# Substitutions in a minibinder against a DUF6922 domain-containing protein

The target is a DUF6922 domain-containing protein from Bacteria candidate phyla.

Target sequence: MKNVEAEQKIKQKIPHFLQPFLWSVNIDGLDVNEDKVYIINQILAFGDMKALAWIFKTYSLHELRDVFSRHGMRIYREAGFYFVKDILLGIREVFDPTKYVSTKF

Starting binder: MSEEFERLFERILEADPREALEAFQYAVRYLLEKGVITPSELEEFRRRFLSKLINSEDEDELFRFVEEFVRKYREKLKR

Folding the sequences together gives this model.
């Protein structure tokens, strides 16, 4: 017997079209809440327009800003880092790019 | 006008969606460094882009929007 809480968790399934951007793991093993740092960073760094739309529909702007600011990973291209920070998230604070930008592309 | 920027613009117009988005990111960075986008224009673009990203049912409309933006400032650079 399902309740409202169970139905809300079902609606938070990770769509399969995101699998190419989450290449390290099978998305059936990921949880939207428990794995959000990995999911958010991967999609912000590598996602296409459809993936970016999904991330903004799935997580609040506050949550996206919090993950990016506090738990950013060193996986971004330089232009992508500034695009995420300044355009997508609208963060006006100056960030150290060396914490985010990878030189191994 | 930079040859690199012209290649980015061509990629925005012709590449698949993921490559076009990447080219757009680099093109925006270039335009910002050139100082051709005012802070007010940037904030207006940001609001419209996010609204279209979240609400658009047509990905082609979103890419046309970004193409128009880059084209506008590409023309400014030629002056």
């Amino acid at each position: 017997m399902k309740n409202v809480e169970a139905e809300q968790k079902i609606k938070q399934k990770i769509p399969h079209f995101l699998q190419p951007f989450l290449w390290s793991v099978n998305i059936d093993g990921l949880d939207v809440n428990e794995d959000k740092v990995y999911i958010i960073n991967q999609i912000l760094a590598f996602g296409d327009m459809k993936a970016l739309a999904w991330i903004f529909k799935t997580y609040s702007l506050h949550e996206l800003r919090d993950v990016f600011s506090r738990h950013g990973m060193r996986i971004y291209r330089e232009a992508g880092f500034y695009f995420v920070k300044d355009i997508l998230l609208g963060i006006r604070e100056v960030f150290d790019p060396t914490k985010y930008v990878s030189t191994k592309f | 006008m930079s040859e690199e920027f012209e290649r980015l613009f061509e990629r925005i117009l012709e590449a698949d969606p993921r490559e076009a988005l990447e080219a757009f990111q680099y093109a925006v960075r270039y335009l910002l460094e050139k100082g051709v986008i005012t802070p007010s224009e940037l904030e207006e673009f940001r609001r419209r882009f996010l609204s279209k990203l979240i609400n658009s049912e047509d990905e082609d409309e979103l890419f046309r929007f970004v193409e128009e933006f880059v084209r506008k400032y590409r023309e400014k650079l030629k002056r």

Every structure and outcome here is a computed prediction, and none comes from a measurement.

## Arg18→Ala + Phe24→Leu + Tyr26→Leu

Here is the call for this variant: predicted binding was down against the starting design, which remained the reference (the best design so far). Binder Arg18 had rested against target Asp48, Phe24 against Phe83, and Tyr26 against Arg77 and Ala79. None of the smaller replacements held a steady contact, so lost surface coverage probably explained the drop.

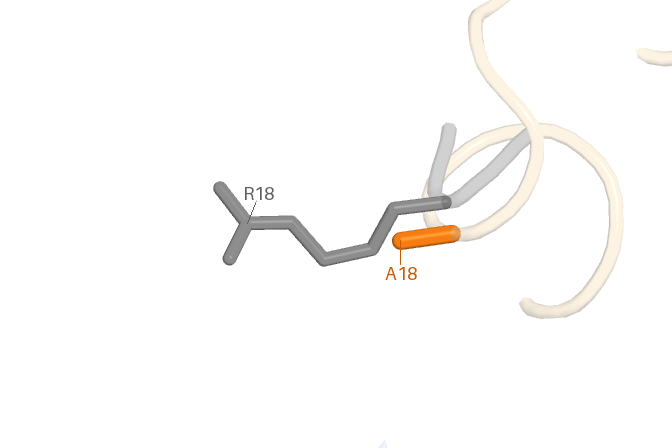
Arg18→Ala, with the old binder overlaid on the new pose, the old side chain gray and the new one orange; target residues, blue in close-ups, are too distant to appear. Only one of the repeated predictions is pictured each time, with dashes for its possible hydrogen bonds; the discussion ignores those that don't recur across predictions.

## Leu21→Ile + Phe49→Val + Glu59→Val

With these substitutions, the binder plausibly bound much worse in the model. No reliable pose emerged, leaving the new contacts unknown. Binder Leu21 and Phe49 had both covered target Met49, with Phe49 also reaching Phe83 and Leu88. Beta-branched replacements may have fitted this hydrophobic patch, or the binder's helices, poorly.

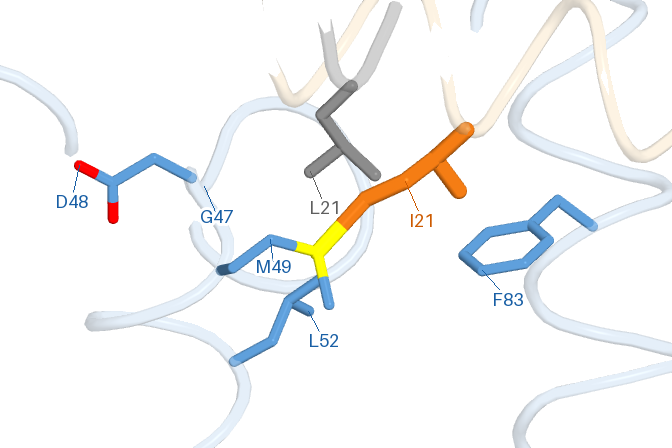
Leu21→Ile, near target Asp48, Met49 and Phe83.

## Glu22→Trp + Leu53→Phe

This pair was predicted to weaken binding sharply. Binder Trp22 lay against target Arg77 and Ala79 but could not form glutamate's salt bridge to Arg77. Binder Phe53 kept target Met49 and Leu52 while losing Ala53 and Phe56, suggesting that a rigid ring fitted less well than leucine.

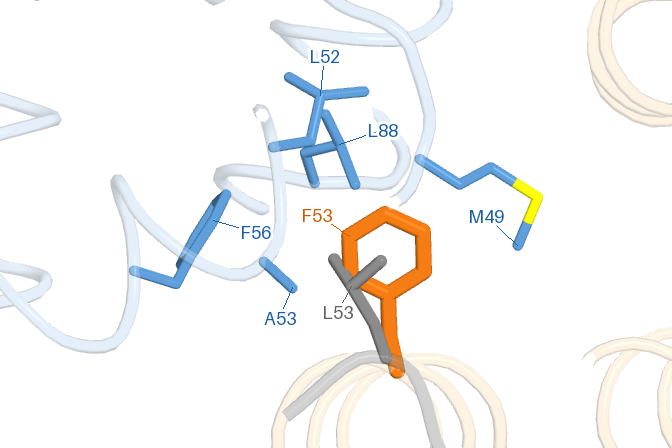
Leu53→Phe, with target Met49, Leu52, Ala53 and Phe56.

## Gln25→Ala + Glu57→Ala + Glu67→Arg

With the reference as baseline, this variant raised predicted affinity and replaced it. Binder Gln25 had met target Ala79 and Phe83, whereas Ala25 sat against Tyr82 and Phe83. Binder Ala57 grazed target Ala53, and position 67 stayed off the interface.

The pose shifted, and binder Arg18 gained hydrogen bonds to the backbone of target Leu44, Ala45 and Gly47, where exposed carbonyls would suit its guanidinium group. The small alanine at 25 may have allowed this reseating, though it was never tested alone.

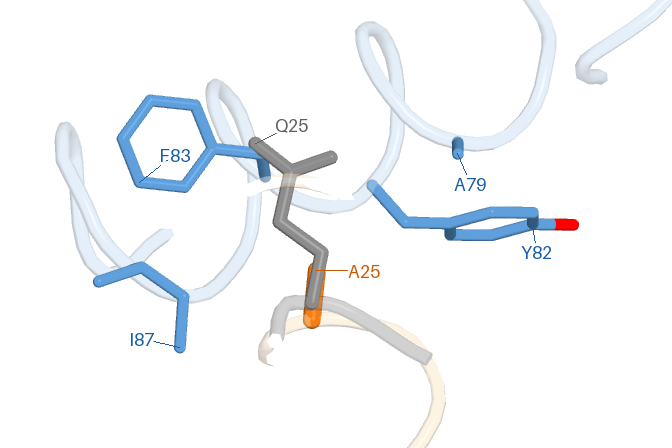
Gln25→Ala, with the old binder overlaid on the new pose, near target Ala79, Tyr82 and Phe83.

## Glu19→Trp + Arg46→Leu

This variant behaved as a badly compromised binder in the prediction. Binder Arg46 had hydrogen-bonded to the backbone of target Ile87 and Leu88 and touched Gly90. Leucine kept only a nonpolar contact with Ile87. Those hydrogen bonds may have outweighed any repulsion from nearby target Arg65, although binder Trp19, newly against target Arg77, could also have hurt.

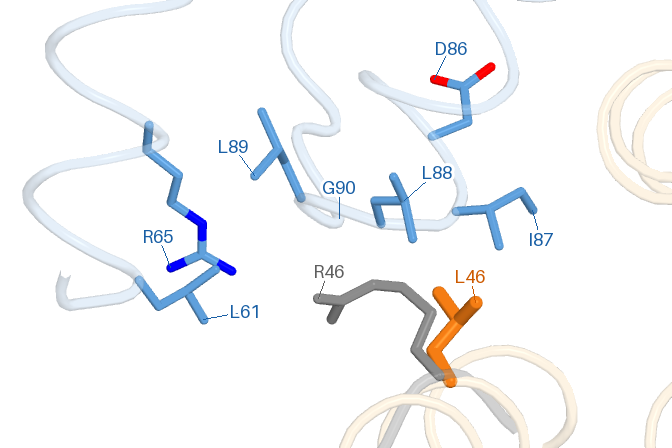
Arg46→Leu, with target Arg65, Ile87, Leu88 and Gly90.

## Pro39→Tyr + Ile54→Val

Under these substitutions, predicted affinity went up, and both were carried into the new reference. Binder Pro39 had only brushed target Arg92, while Tyr39 settled against it, a pairing that can offer cation–π attraction. Binder Val54 still touched target Lys57 but gave up isoleucine's contact with Phe56 and the backbone hydrogen bond to Lys57. Tyrosine seemed the likelier source of the gain, but it was not isolated.

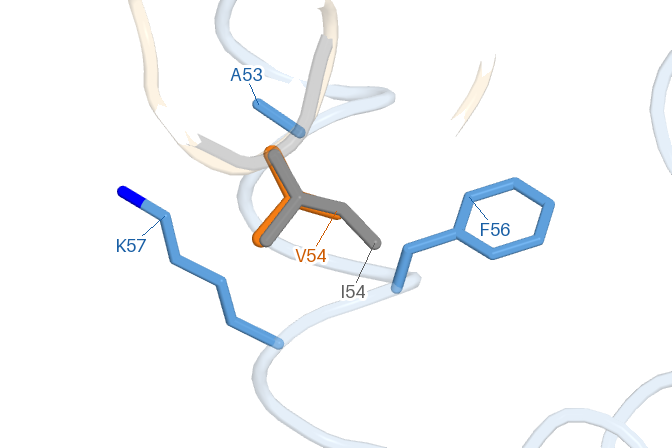
Ile54→Val, beside target Ala53, Phe56 and Lys57.

## Leu31→Ala + Ser40→Glu + Lys72→Arg

The call here was that predicted binding was far down. None of these positions held a target contact before or after, although binder Phe49 lost target Ile87. The contacts hardly explained so large a drop; shortening Leu31 might have loosened the binder's own core.

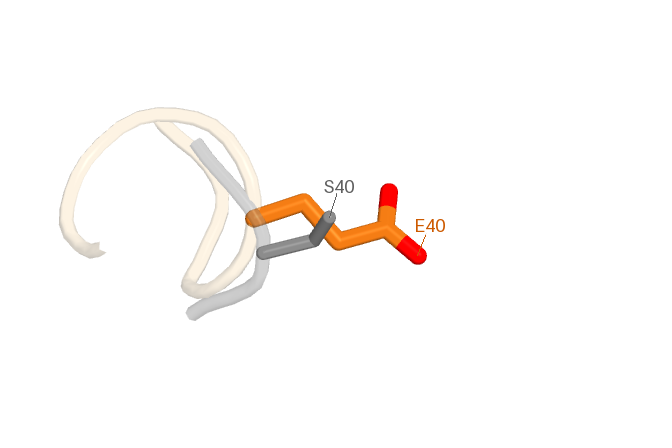
Ser40→Glu, with no target residue close enough to draw.

## Ile12→Val + Arg48→Lys

With this conservative pair, the modelled binder plausibly bound worse. Neither position engaged the target in either design, so the contacts offered no explanation.

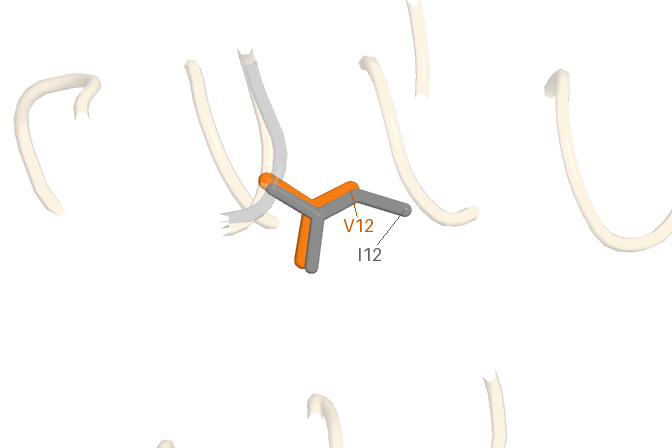
Ile12→Val, with no target residue within drawing range.

## Glu22→Gly + Val36→Leu + Lys76→Glu

This combination was predicted to weaken binding. Binder Glu22 had formed a salt bridge with target Arg77 and lain against Ala79 and Gly80. Glycine, which has no side chain and tends to destabilize helices, only skimmed Ala79. The other two positions stayed off the interface.

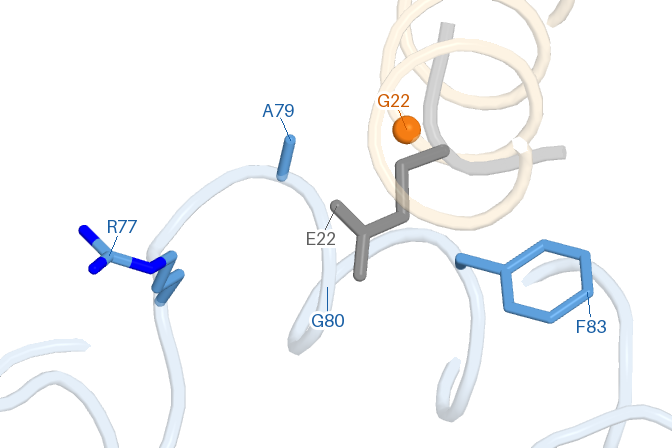
Glu22→Gly, with target Arg77, Ala79 and Gly80.

## Tyr26→Leu + Lys34→Asn + Lys76→Glu

Against the reference, this variant kept predicted affinity near baseline and was not adopted. Binder Tyr26 had hydrogen-bonded to target Glu78 and covered Ala79 and Tyr82, while leucine retained only Ala79. Positions 34 and 76 made no steady contact. The tyrosine's hydrogen bond thus appeared dispensable.

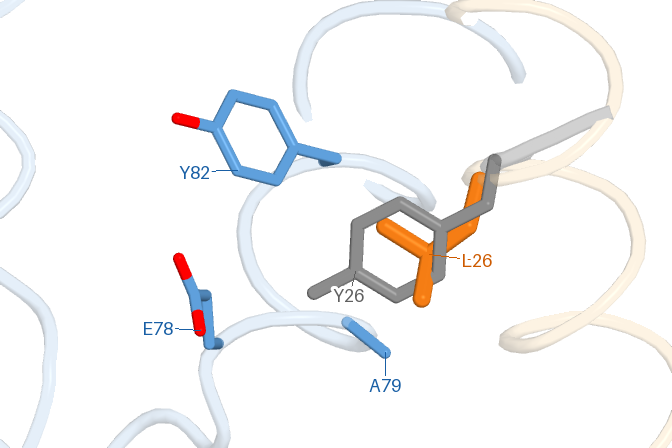
Tyr26→Leu, with target Glu78, Ala79 and Tyr82.

## Arg18→Ala + Tyr26→Glu + Ser56→Thr

The model treated this variant as a severely compromised binder. Binder Ala18 lost arginine's backbone hydrogen bonds and its contact with target Phe83. Binder Glu26 kept only target Ala79 and may have been repelled by neighbouring Glu78. Position 56 stayed clear of the target, but the salt bridge from binder Arg29 to target Asp86 also disappeared.

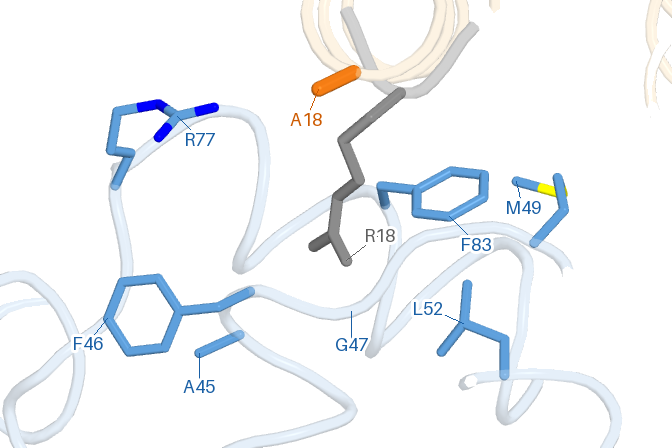
Arg18→Ala, near target Ala45, Gly47 and Phe83.

## Arg47→Gln + Tyr73→Lys

Under this pair, predicted affinity held roughly steady, and the reference stayed. Neither binder position had a steady target contact before or after, which fitted their tolerance of new side chains.

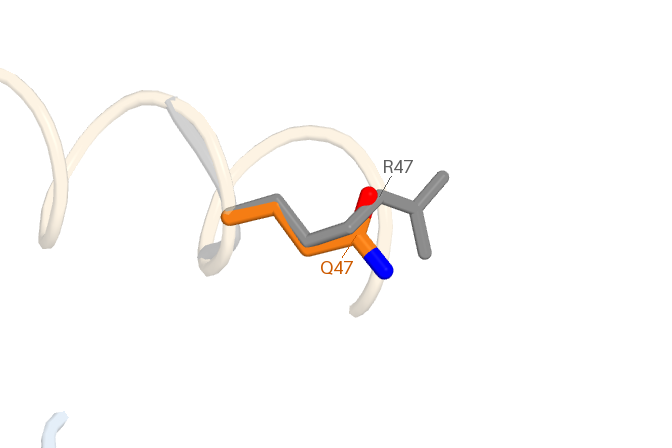
Arg47→Gln, with no target residue near enough to show.

## Glu22→Gly + Ser40→Glu

For this variant, the call was lower predicted binding. Binder Gly22 again gave up the salt bridge to target Arg77, and binder Phe49 again traded target Ile87 for Phe83. Glu40 made no contact, but it had also appeared in an earlier weakened variant, so glycine could not take all the blame.

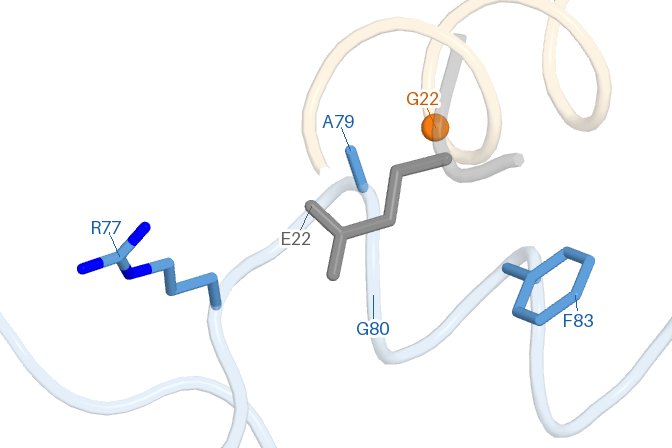
Glu22→Gly, facing target Arg77, Ala79, Gly80 and Phe83.

## Arg18→Ser + Tyr26→Leu

With both in place, the binder was expected to bind worse. Binder Ser18 was too short to reach the target backbone at Leu44, Ala45 and Gly47, and Leu26 again kept only Ala79. Since Leu26 had been tolerated on this reference, losing the arginine was the likelier cause.

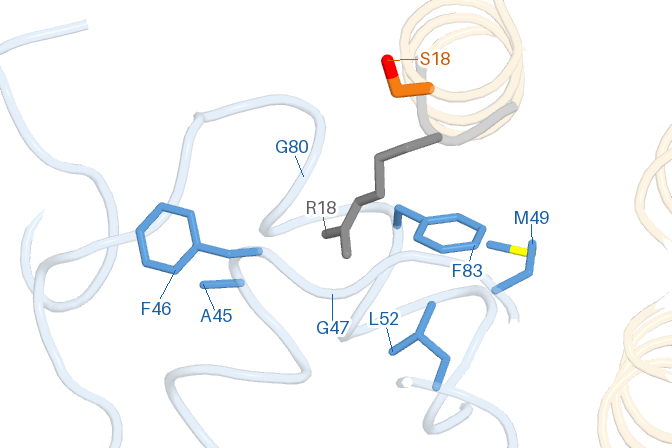
Arg18→Ser, near target Ala45, Gly47 and Phe83.

## Arg18→Lys + Leu53→Glu

These substitutions were predicted to weaken binding greatly. Binder Lys18 preserved the charge but not the hydrogen bonds, merely brushing target Ala45 and Arg77. Binder Glu53 gained a hydrogen bond to the backbone of target Ala53 but lost Leu52 and Phe56. Putting a carboxylate into this hydrophobic patch probably carried a desolvation cost.

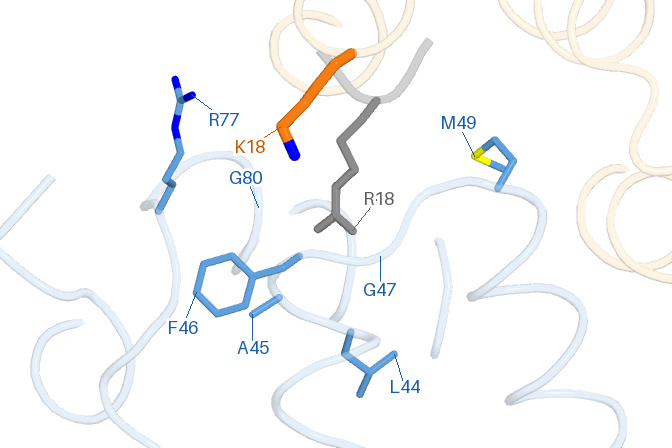
Arg18→Lys, with target Leu44, Ala45, Gly47 and Arg77.

## Leu21→Tyr + Tyr26→Arg

Relative to the reference, this pair lowered predicted affinity markedly. Binder Tyr21 touched target Met49 and Phe83 as leucine had, while Arg26 only grazed Ala79 and formed no salt bridge with Glu78. Binder Arg18 lost target Phe83 and Ala25 lost Tyr82, hinting that the bulkier residue at 21 had nudged the helix away.

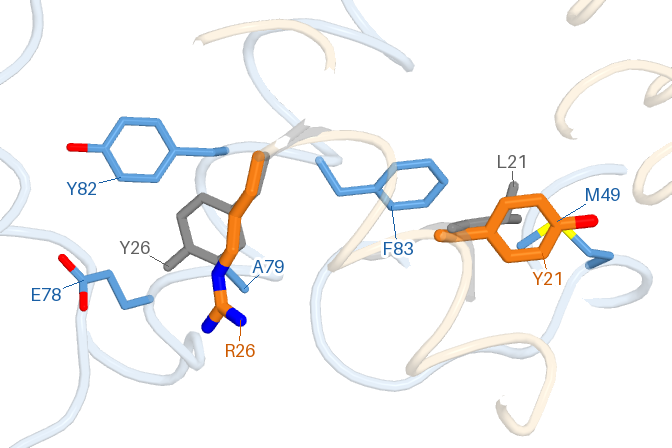
Leu21→Tyr + Tyr26→Arg, with target Met49, Glu78, Ala79, Tyr82 and Phe83.

## Glu22→Gly + Tyr26→Leu + Val70→Ala

In the prediction, this variant behaved much like the reference, which was retained. Binder Gly22 lost the bridge to target Arg77, Leu26 touched Ala79 and Tyr82, and position 70 stayed off the interface. The contacts did not clearly explain why glycine was tolerated here, but the result suggested that the salt bridge's value depended on context.

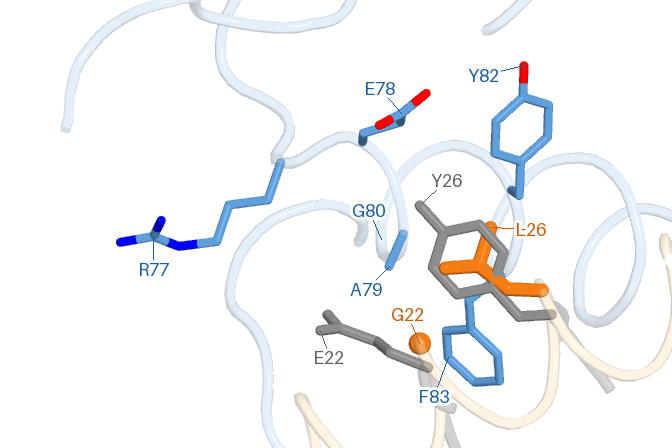
Glu22→Gly + Tyr26→Leu, with target Arg77, Glu78, Ala79 and Tyr82.

## Glu22→Gln + Phe49→Met

Under these substitutions, predicted affinity went down steeply. Binder Gln22 kept target Ala79 but lost Arg77 and Gly80, and Met49 touched target Ile87 as phenylalanine had. Binder Arg18, though unchanged, lost its backbone hydrogen bonds. That indirect loss may have mattered most, but it could not be traced to either substitution.

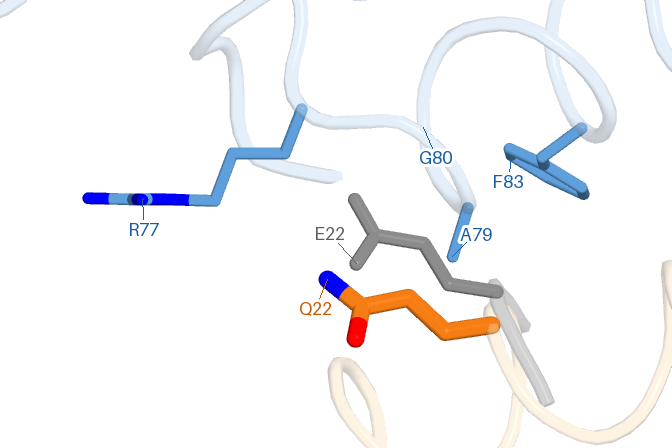
Glu22→Gln, with target Arg77, Ala79 and Gly80.

## The final design and what the predictions favor

The best design carried Gln25→Ala + Pro39→Tyr + Ile54→Val + Glu57→Ala + Glu67→Arg. It was predicted to bind far better than the start, with a confidently modelled interface.

Final binder: MSEEFERLFERILEADPREALEAFAYAVRYLLEKGVITYSELEEFRRRFLSKLVNSADEDELFRFVREFVRKYREKLKR

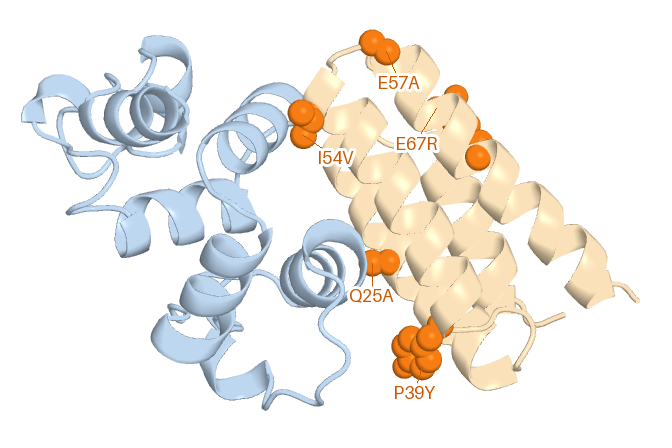
The final complex, with the target pale blue, the binder pale orange and side chains differing from the start as orange spheres.

The predictions favor arginines at binder positions 18 and 46, hydrogen-bonding to the target backbone at Leu44, Ala45 and Gly47 and at Ile87 and Leu88, respectively. They also favor well-fitted hydrophobic side chains: binder Leu21 against target Met49 and Phe83, Phe49 against Ile87, and Leu53 against the patch from Met49 to Phe56. The improved designs had a small residue at binder 25, facing target Tyr82 and Phe83, and finally a tyrosine at 39 beside target Arg92.

Glutamate at binder 22 was usually preferred opposite target Arg77, and position 26 accepted tyrosine or leucine. The models argue against replacing either arginine, adding bulk at 21 or 53, or putting charge at 26 or 53, though each inference rests on combined substitutions. Positions away from the interface also deserve care, since changing only those sometimes lowered predicted binding.